The starting design was a 65-residue minibinder against a molecular chaperone of the TorD family from Desulfobacteraceae. All structures and binding outcomes described here were computed, and none comes from an assay.

Target: MDVEKLLTQESARQDAYKGLADCYKLPGEELIKTLEKLGKVFETLESEAGSHIALVSKKIKGPEELADLKVDYSQLFVGPYCVLAPPYGSVYLEDQRRVMGDSTMDVQKRYADAGLTIAEIFKDNPDHIQAELEFMYFLIFKEIEAIQEGSHEAVSSFLLKQRSFLQDHLSVWVKDFAQKIEKHAQTIFYKGLAMATQTFISEDFAEIAELEISEPAPAVTSG

Starting design: MRRRRRGGRSRRQEDYDAAVRLLRSSTPEEVRAALGVPPTPRRRHVTPALRSPDLTPEEEAALRR

Predicted starting complex, target first:
């Protein structure tokens, strides 16, 4: 059945965004499993990001490597004094390179329009790289759900939302973010993660930007 | 390089077009039957940073498994 090929592709896309998002959490023991799954996902996608993941997954063997990752995580993304690769879209999209700008508010609005909110335990800004990657995961999850429900209109609608979000946010700033990581990271893991993230998102946006998506019916008024 | 450069439609475009054509010509029941036992749609979503609002702790745990 032709929908099965689309489902296979979209399930792998979904898992790629989820796996990448998980890699931007504070490093823990689950990271090894995350990287193994992500490597298989990139094989299915035939993504060049797979080589970067394969390289770094071999380097994490135990507590000493994880401790080094936590140090690098802190100096790259958290602080307290200098954040070398701030993980927020507004820092790279806005001329003043500040947090909580107009682009941040647009991201938050898109989450709310999709029926989502930032989890209280997350305790960070809406345009954090982890949250934006999870939003792509969500939009693909809804697309897959629409395929399984037989609604071509909903499939096209969620693809348009994915394209719009990549076009206006994630794909626009991820290159500059990845360059900051590559410049300042102390570990091969974060250098490789940055390359995988940049590579995959560039590939994914290039494909969806060229996709001729059937337009859904215009939204009804009365809202 | 592992994909078409120019002139041809991408594999992804072909798969999307074929899927949309099938979905337009099928009822939801026919699609669910073709894909196997149809699942009940789940509207809840839970990930570390993003979630559907108003989930119970049990619902959150179930979705994260």
């Amino acid at each position: 059945m032709d929908v099965e090929k689309l489902l296979t592709q979209e399930s792998a896309r979904q898992d790629a965004y989820k796996g990448l998002a998980d890699c931007y959490k504070l490093p823990g023991e689950e990271l090894i499993k995350t990287l193994e799954k992500l490597g298989k996902v990139f094989e299915t996608l035939e993504s060049e990001a797979g080589s970067h993941i394969a390289l770094v997954s071999k380097k994490i063997k135990g507590p000493e490597e994880l401790a080094d990752l936590k140090v690098d995580y802190s100096q790259l993304f958290v602080g307290p004094y200098c954040v070398l690769a701030p993980p927020y879209g507004s820092v790279y999209l806005e001329d003043q390179r500040r947090v909580m700008g107009d682009s941040t508010m647009d991201v938050q609005k898109r989450y709310a329009d999709a029926g989502l909110t930032i989890a209280e335990i997350f305790k960070d800004n809406p345009d954090h790289i982890q949250a934006e990657l999870e939003f792509m995961y969500f939009l693909i999850f809804k697309e897959i759900e629409a395929i399984q429900e037989g609604s071509h209109e909903a499939v096209s609608s969620f693809l348009l939302k994915q394209r719009s979000f990549l076009q206006d946010h994630l794909s626009v700033w991820v290159k500059d973010f990845a360059q900051k990581i590559e410049k300042h990271a102390q570990t091969i893991f974060y250098k490789g993660l940055a390359m995988a993230t940049q590579t995959f998102i560039s590939e994914d946006f290039a494909e969806i930007a060229e996709l001729e998506i059937s337009e859904p019916a215009p939204a009804v008024t009365s809202g | 390089m592992r994909r078409r450069r120019r002139g041809g439609r991408s594999r992804r475009q072909e798969d999307y077009d074929a899927a949309v054509r099938l979905l337009r010509s099928s009822t939801p029941e026919e699609v669910r039957a073709a894909l196997g036992v149809p699942p009940t749609p789940r509207r809840r979503h839970v990930t570390p940073a993003l979630r559907s609002p108003d989930l119970t702790p049990e619902e959150e745990a179930a979705l994260r498994r």

The binder's first helix lay against helices near the target's two ends, where binder Arg12 formed salt bridges with target Glu10, Asp204 and Glu207. Its second helix touched target Val3, Leu7 and Gly150. A long loop then crossed target Tyr137 and Phe138, leading into a short strand that paired with the target's backbone at Thr117.

## Variant 1: P53E

With P53E in place, the target was predicted to be engaged better than by the starting design. Binder Pro53, in the loop just past the strand, had only grazed target Gly115 and Thr117. Glu53 rested against both and made a backbone hydrogen bond with Gly115. Proline lacks an amide hydrogen, so replacing it probably let the strand pairing extend. The edit was carried forward.

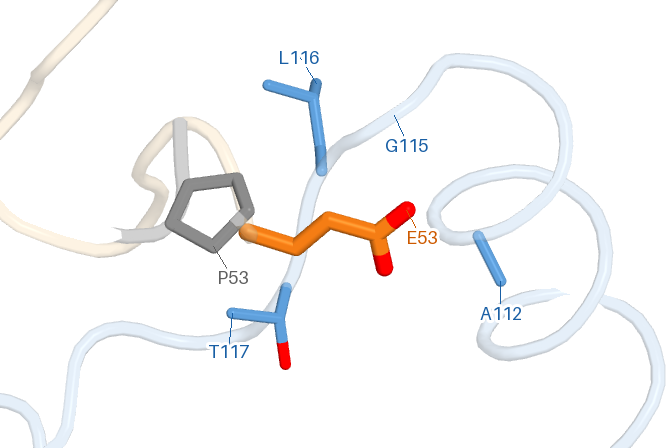
P53E near target Gly115 and Thr117, with the old side chain gray, the new one orange and target residues blue. These views use one predicted model apiece and draw its polar contacts as dashes; the text follows the consensus of the predictions, so the two can differ.

## Variant 2: R51K

The modelled interface with R51K was likely as good as that of the running best. Like arginine, lysine in this binder strand position paired with the backbone of target Thr117 and lay against Thr117 and Ala119. Either long side chain could apparently supply these contacts. Arg51 was retained.

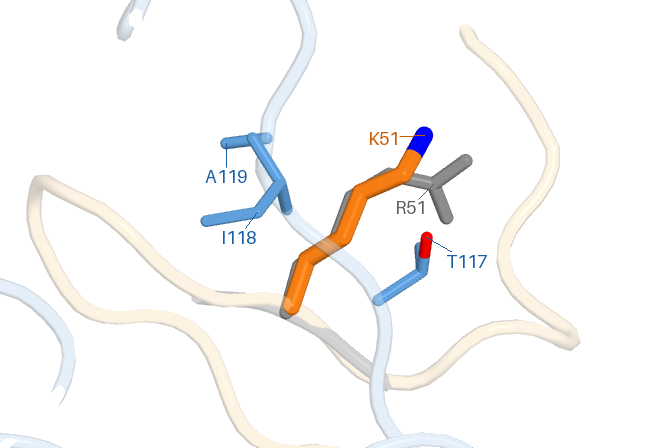
R51K beside target Thr117, Ile118 and Ala119.

## Variant 3: T40S/H45F

T40S/H45F improved predicted affinity. In the binder's long loop, Thr40 had scarcely reached target Glu145 and Glu149, whereas Ser40 hydrogen-bonded to both. Binder Phe45 kept histidine's contacts with target Leu116, Tyr137 and Phe138 and added Phe141. A nonpolar ring plausibly suited this aromatic patch, though neither edit was tried alone. Both entered the running best.

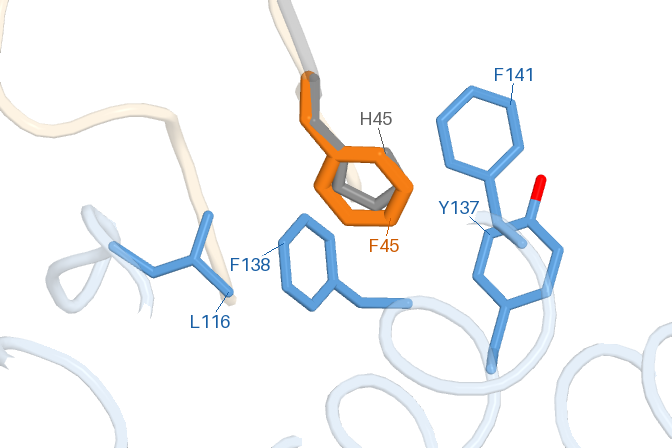
H45F among target Leu116, Tyr137, Phe138 and Phe141.

## Variant 4: A19L

Modelling A19L suggested essentially unchanged binding. In the binder's first helix, Ala19 had touched target Val3 and Leu6, while Leu19 touched Leu6 and Ile147. The larger side chain seemed to trade one hydrophobic partner for another, and it was not kept.

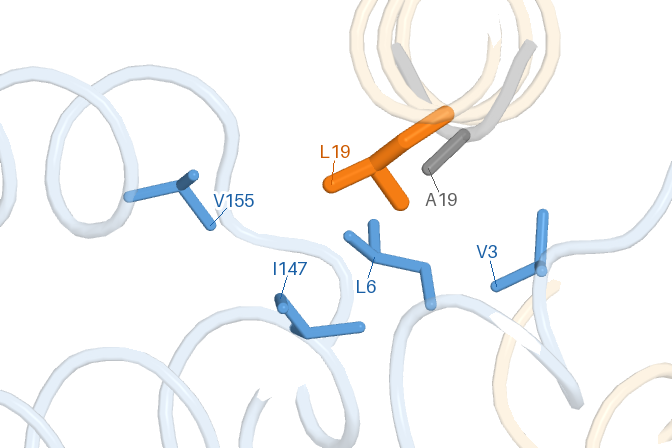
A19L near target Val3, Leu6, Ile147 and Val155.

## Variant 5: R42P/T47S

With R42P/T47S, the binder was expected to hold the target better than the running best did. Both edits fell in the long loop. Binder Arg42 had lacked a stable partner, and Pro42 only brushed target Lys142 and Glu145, but neighbouring binder Arg43 gained a backbone hydrogen bond to Glu145. Binder Ser47 preserved threonine's hydrogen bond to target Glu134 while losing contact with Tyr137. Proline may have steadied the loop, although the two contributions could not be separated. Both edits were adopted.

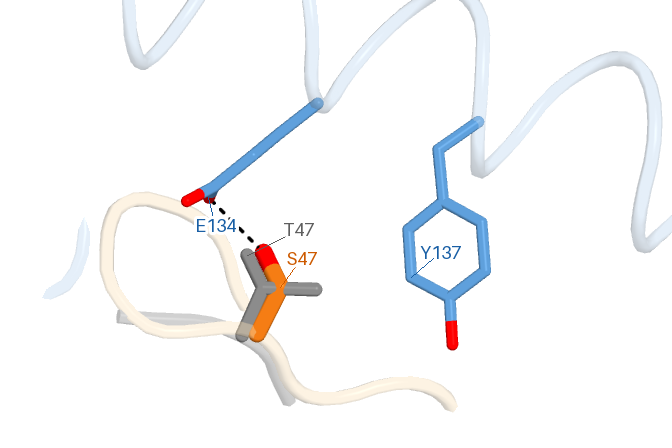
T47S beside target Glu134 and Tyr137.

## Variant 6: P42L

The computed interface with P42L was likely poorer than that of the running best. Binder Leu42 lost proline's faint contacts with target Lys142 and Glu145 and, like the original arginine, found no lasting partner. So small a change in contacts suggested that proline mattered mainly for loop shape. Pro42 stayed.

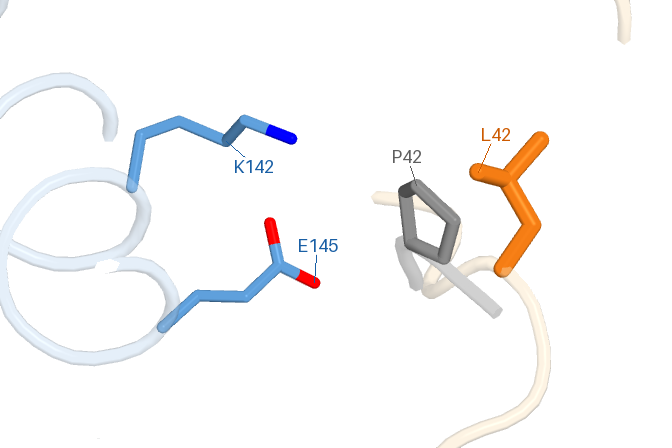
P42L near target Lys142 and Glu145.

## Variant 7: F45T/P48R

F45T/P48R greatly weakened predicted affinity, and the binder could not be placed reliably. Binder Phe45 had covered the target's aromatic patch, and Pro48 had rested on target Glu134. Threonine would cover less of the patch and arginine could loosen the loop, but either might have been responsible. Both were discarded.

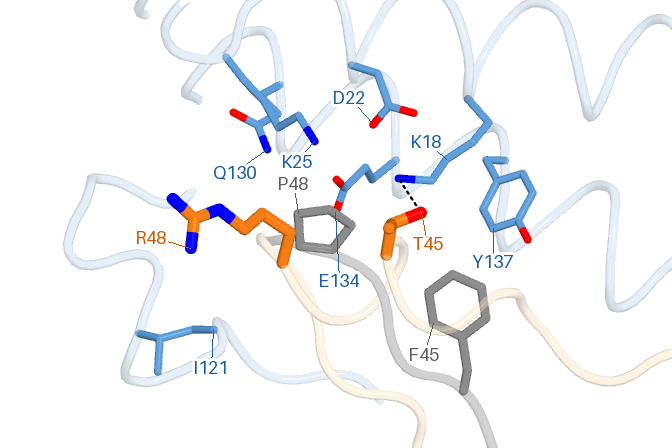
F45T/P48R, with target Lys18, Asp22, Lys25, Glu134 and Tyr137 among the residues drawn.

## Variant 8: Y16M/A18H

Calculations on Y16M/A18H pointed to poorer binding. In the first helix, binder Tyr16 had hydrogen-bonded to target Ser156 and the Ser214 backbone while lying against Leu159, Leu211 and Ile213. Met16 lost both bonds and touched Leu6, Glu10 and Leu211. Binder His18 added a hydrogen bond to target Asp2, which alanine had merely touched, but binder Arg12 lost its salt bridge to Glu207. Removing tyrosine was a plausible cause, though not an isolated one. The running best stood.

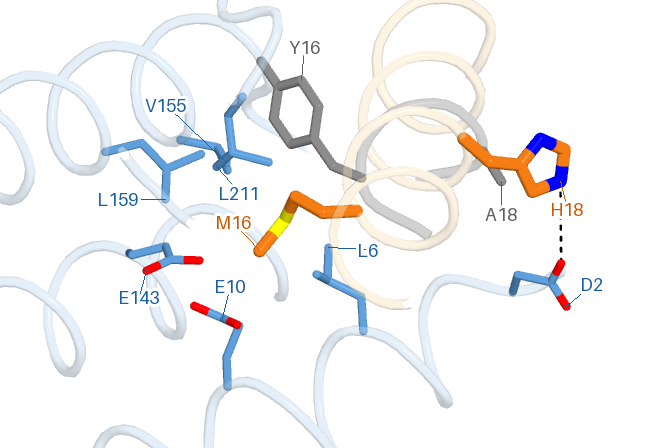
Y16M/A18H near target Asp2, Leu6, Glu10, Leu159 and Leu211.

## Variant 9: A34R/R64F

With A34R/R64F, the target was predicted to be engaged less well than by the running best. In the second helix, binder Arg34 formed a salt bridge with target Glu4, which alanine had hardly reached. In the third, Phe64 lost arginine's contact with target Ile121 and found no replacement. The salt bridge, perhaps worth little in solvent, did not rescue the pair, and neither edit was kept.

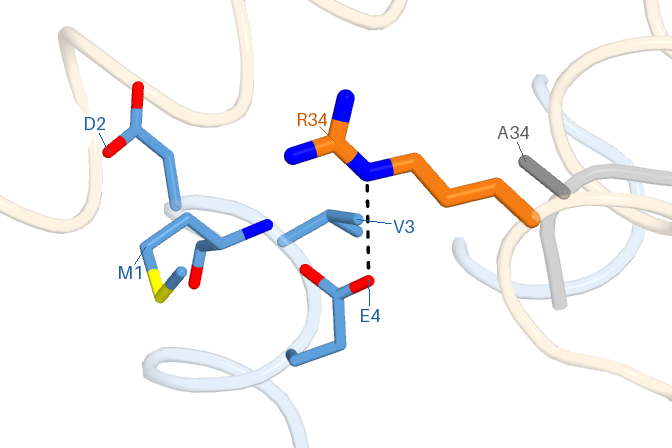
A34R beside target Met1, Asp2, Val3 and Glu4.

## Variant 10: Y16F/L23Y

The predicted interface with Y16F/L23Y was likely far worse than that of the running best. Binder Phe16 still met target Leu159 and Ile213 but lost Leu211 and, lacking a hydroxyl, both hydrogen bonds. Binder Tyr23 kept leucine's contacts with target Gly150 and His152 and bonded to the Ile147 backbone. Binder Ala19 and Arg24 also lost contacts, suggesting that the first helix sat less snugly. The pair was dropped, with the cause unresolved between them.

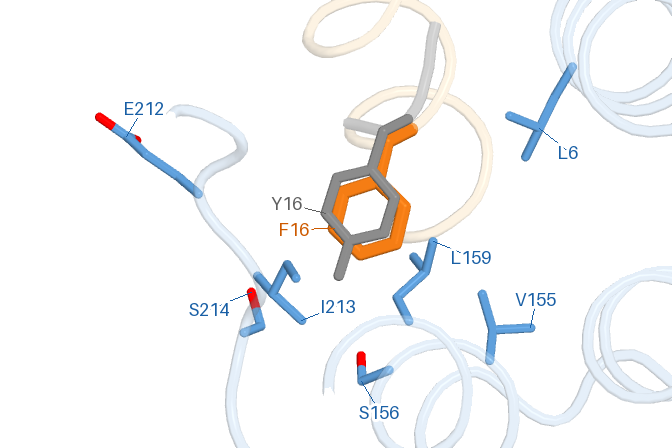
Y16F near target Ser156, Leu159, Ile213 and Ser214.

## Variant 11: L23Q/R32A

L23Q/R32A sharply reduced computed affinity. Binder Gln23 stayed against target Gly150 and His152 and added hydrogen bonds to the backbones of Ile147 and His152. In the second helix, binder Ala32 gave up arginine's salt bridge with target Glu149 and only skimmed Gln148. Binder Ala19, Leu35 and Phe45 also lost some packing. The lost charge pair, the more polar residue at 23 or both could explain the decline. Neither edit was retained.

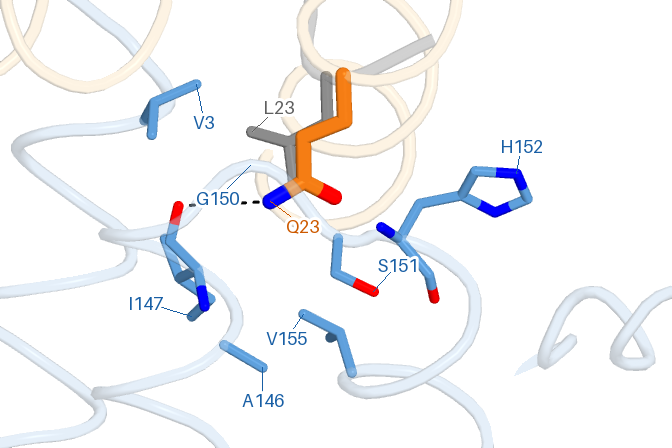
L23Q near target Ile147, Gly150 and His152.

## Variant 12: L50W/E53Y

Modelling L50W/E53Y suggested much poorer binding and yielded no trustworthy placement. Binder Leu50, on the strand, had nestled among target Tyr111, Ile118, Glu134 and Phe135, while Glu53 had paired with Gly115. Tryptophan may have been too bulky for that pocket, but the tyrosine could not be ruled out. The running best was unchanged.

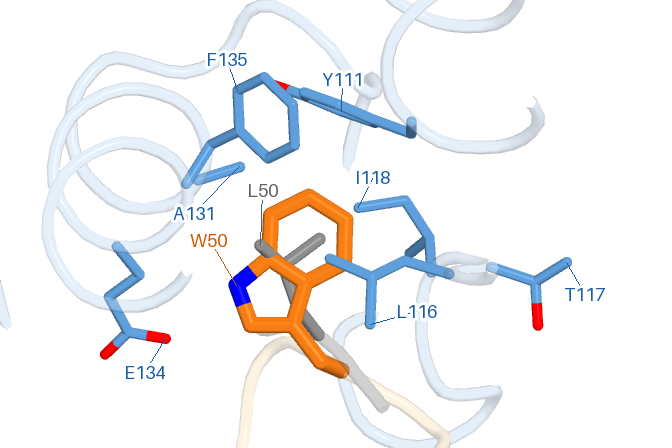
L50W with target Tyr111, Ile118, Glu134 and Phe135.

## Variant 13: A34S

With A34S, the target was expected to be held about as well as by the running best. Binder Ser34 exchanged alanine's marginal contact with target Glu4 for packing against Met1. This peripheral helix position seemed to accept either small side chain, and Ala34 remained.

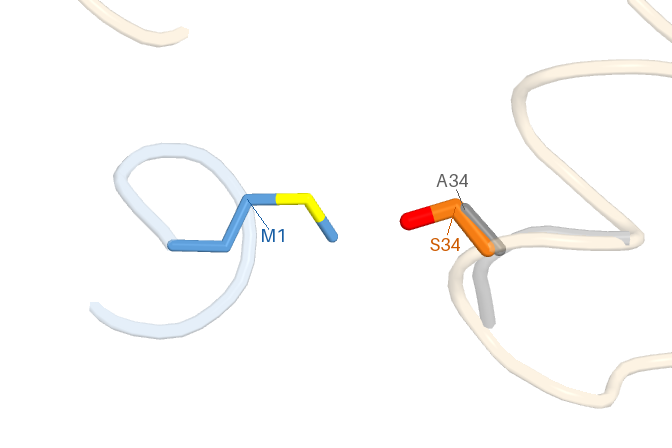
A34S beside target Met1.

## Variant 14: A49Q/L50V

The interface with A49Q/L50V was predicted to be far worse than that of the running best, and its geometry was uncertain. Binder Ala49, just before the strand, had fitted against target Phe122 and Ala131, with its backbone bonded to Ala119 and Glu134. Glutamine might have crowded that space, and valine might have underfilled the pocket held by Leu50. Neither was tested separately or carried forward.

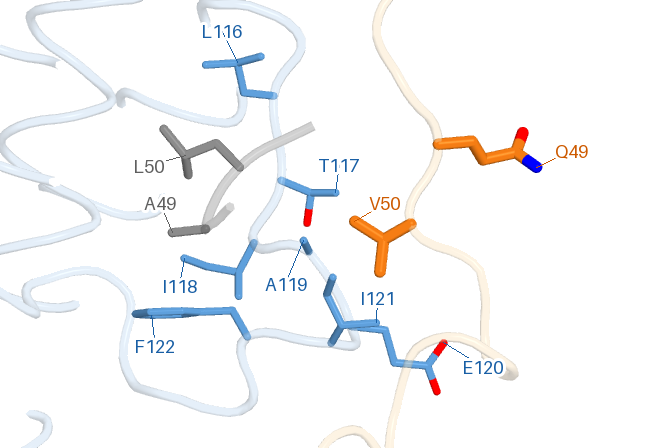
A49Q/L50V laid onto the earlier design's pose, beside target residues Leu116 to Phe122.

## Variant 15: P38L

P38L greatly lowered predicted affinity. Neither proline nor leucine at this binder loop position made a persistent target contact, so contacts did not explain the result. Proline may have helped set the loop's path out of the second helix, and it was kept.

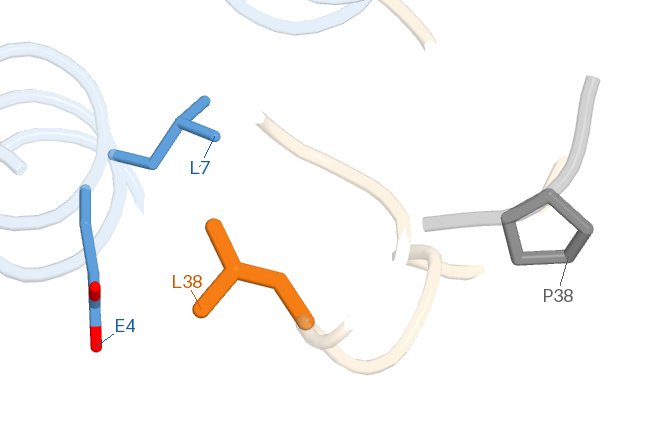
P38L near target Glu4 and Leu7, with the old binder laid onto the new pose.

## The overall best design

Variant 5 was the overall best, carrying T40S/R42P/H45F/T47S/P53E. It was predicted to bind far better than the starting design, with a confidently modelled interface.

Final design: MRRRRRGGRSRRQEDYDAAVRLLRSSTPEEVRAALGVPPSPPRRFVSPALRSEDLTPEEEAALRR

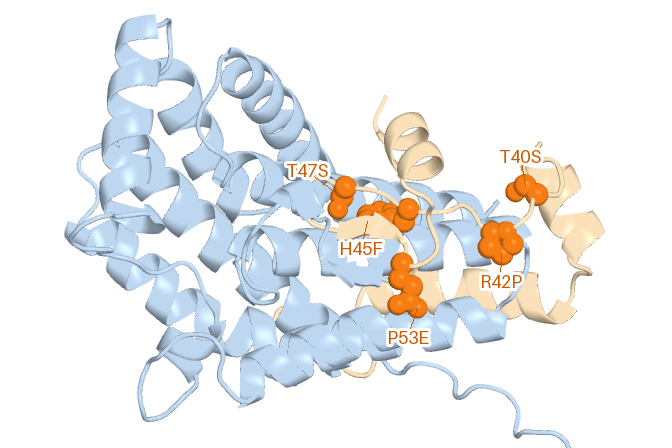
The whole final complex, with the target pale blue, the binder pale orange and side chains that differ from the start as orange spheres.

## What the target wants

The predictions favored a binder that paired with the target's backbone from Gly115 to Ala119, using binder positions 49, 51 and 53. The best design had a small residue at 49, leucine in the pocket at 50 and glutamate in place of proline at 53, while arginine and lysine served equally at 51. In the loop, the models favored phenylalanine at 45 over the target's aromatic patch, a small hydroxyl side chain at 47 facing target Glu134, serine at 40, and prolines at 38 and 42.

On the helices, they favored keeping Tyr16 for both its ring and its hydroxyl, Leu23 against target Gly150 and His152, and Arg12 and Arg32 opposite acidic target residues. The preferences at 16, 23, 32, 40, 45, 47, 49 and 50 rested on paired edits and were therefore less certain.

The predictions argued against replacing Pro38 or Pro42 with leucine, resizing the side chains at 49 and 50, or giving up established contacts for new polar ones. Leucine at 19 and serine at 34 brought no predicted gain.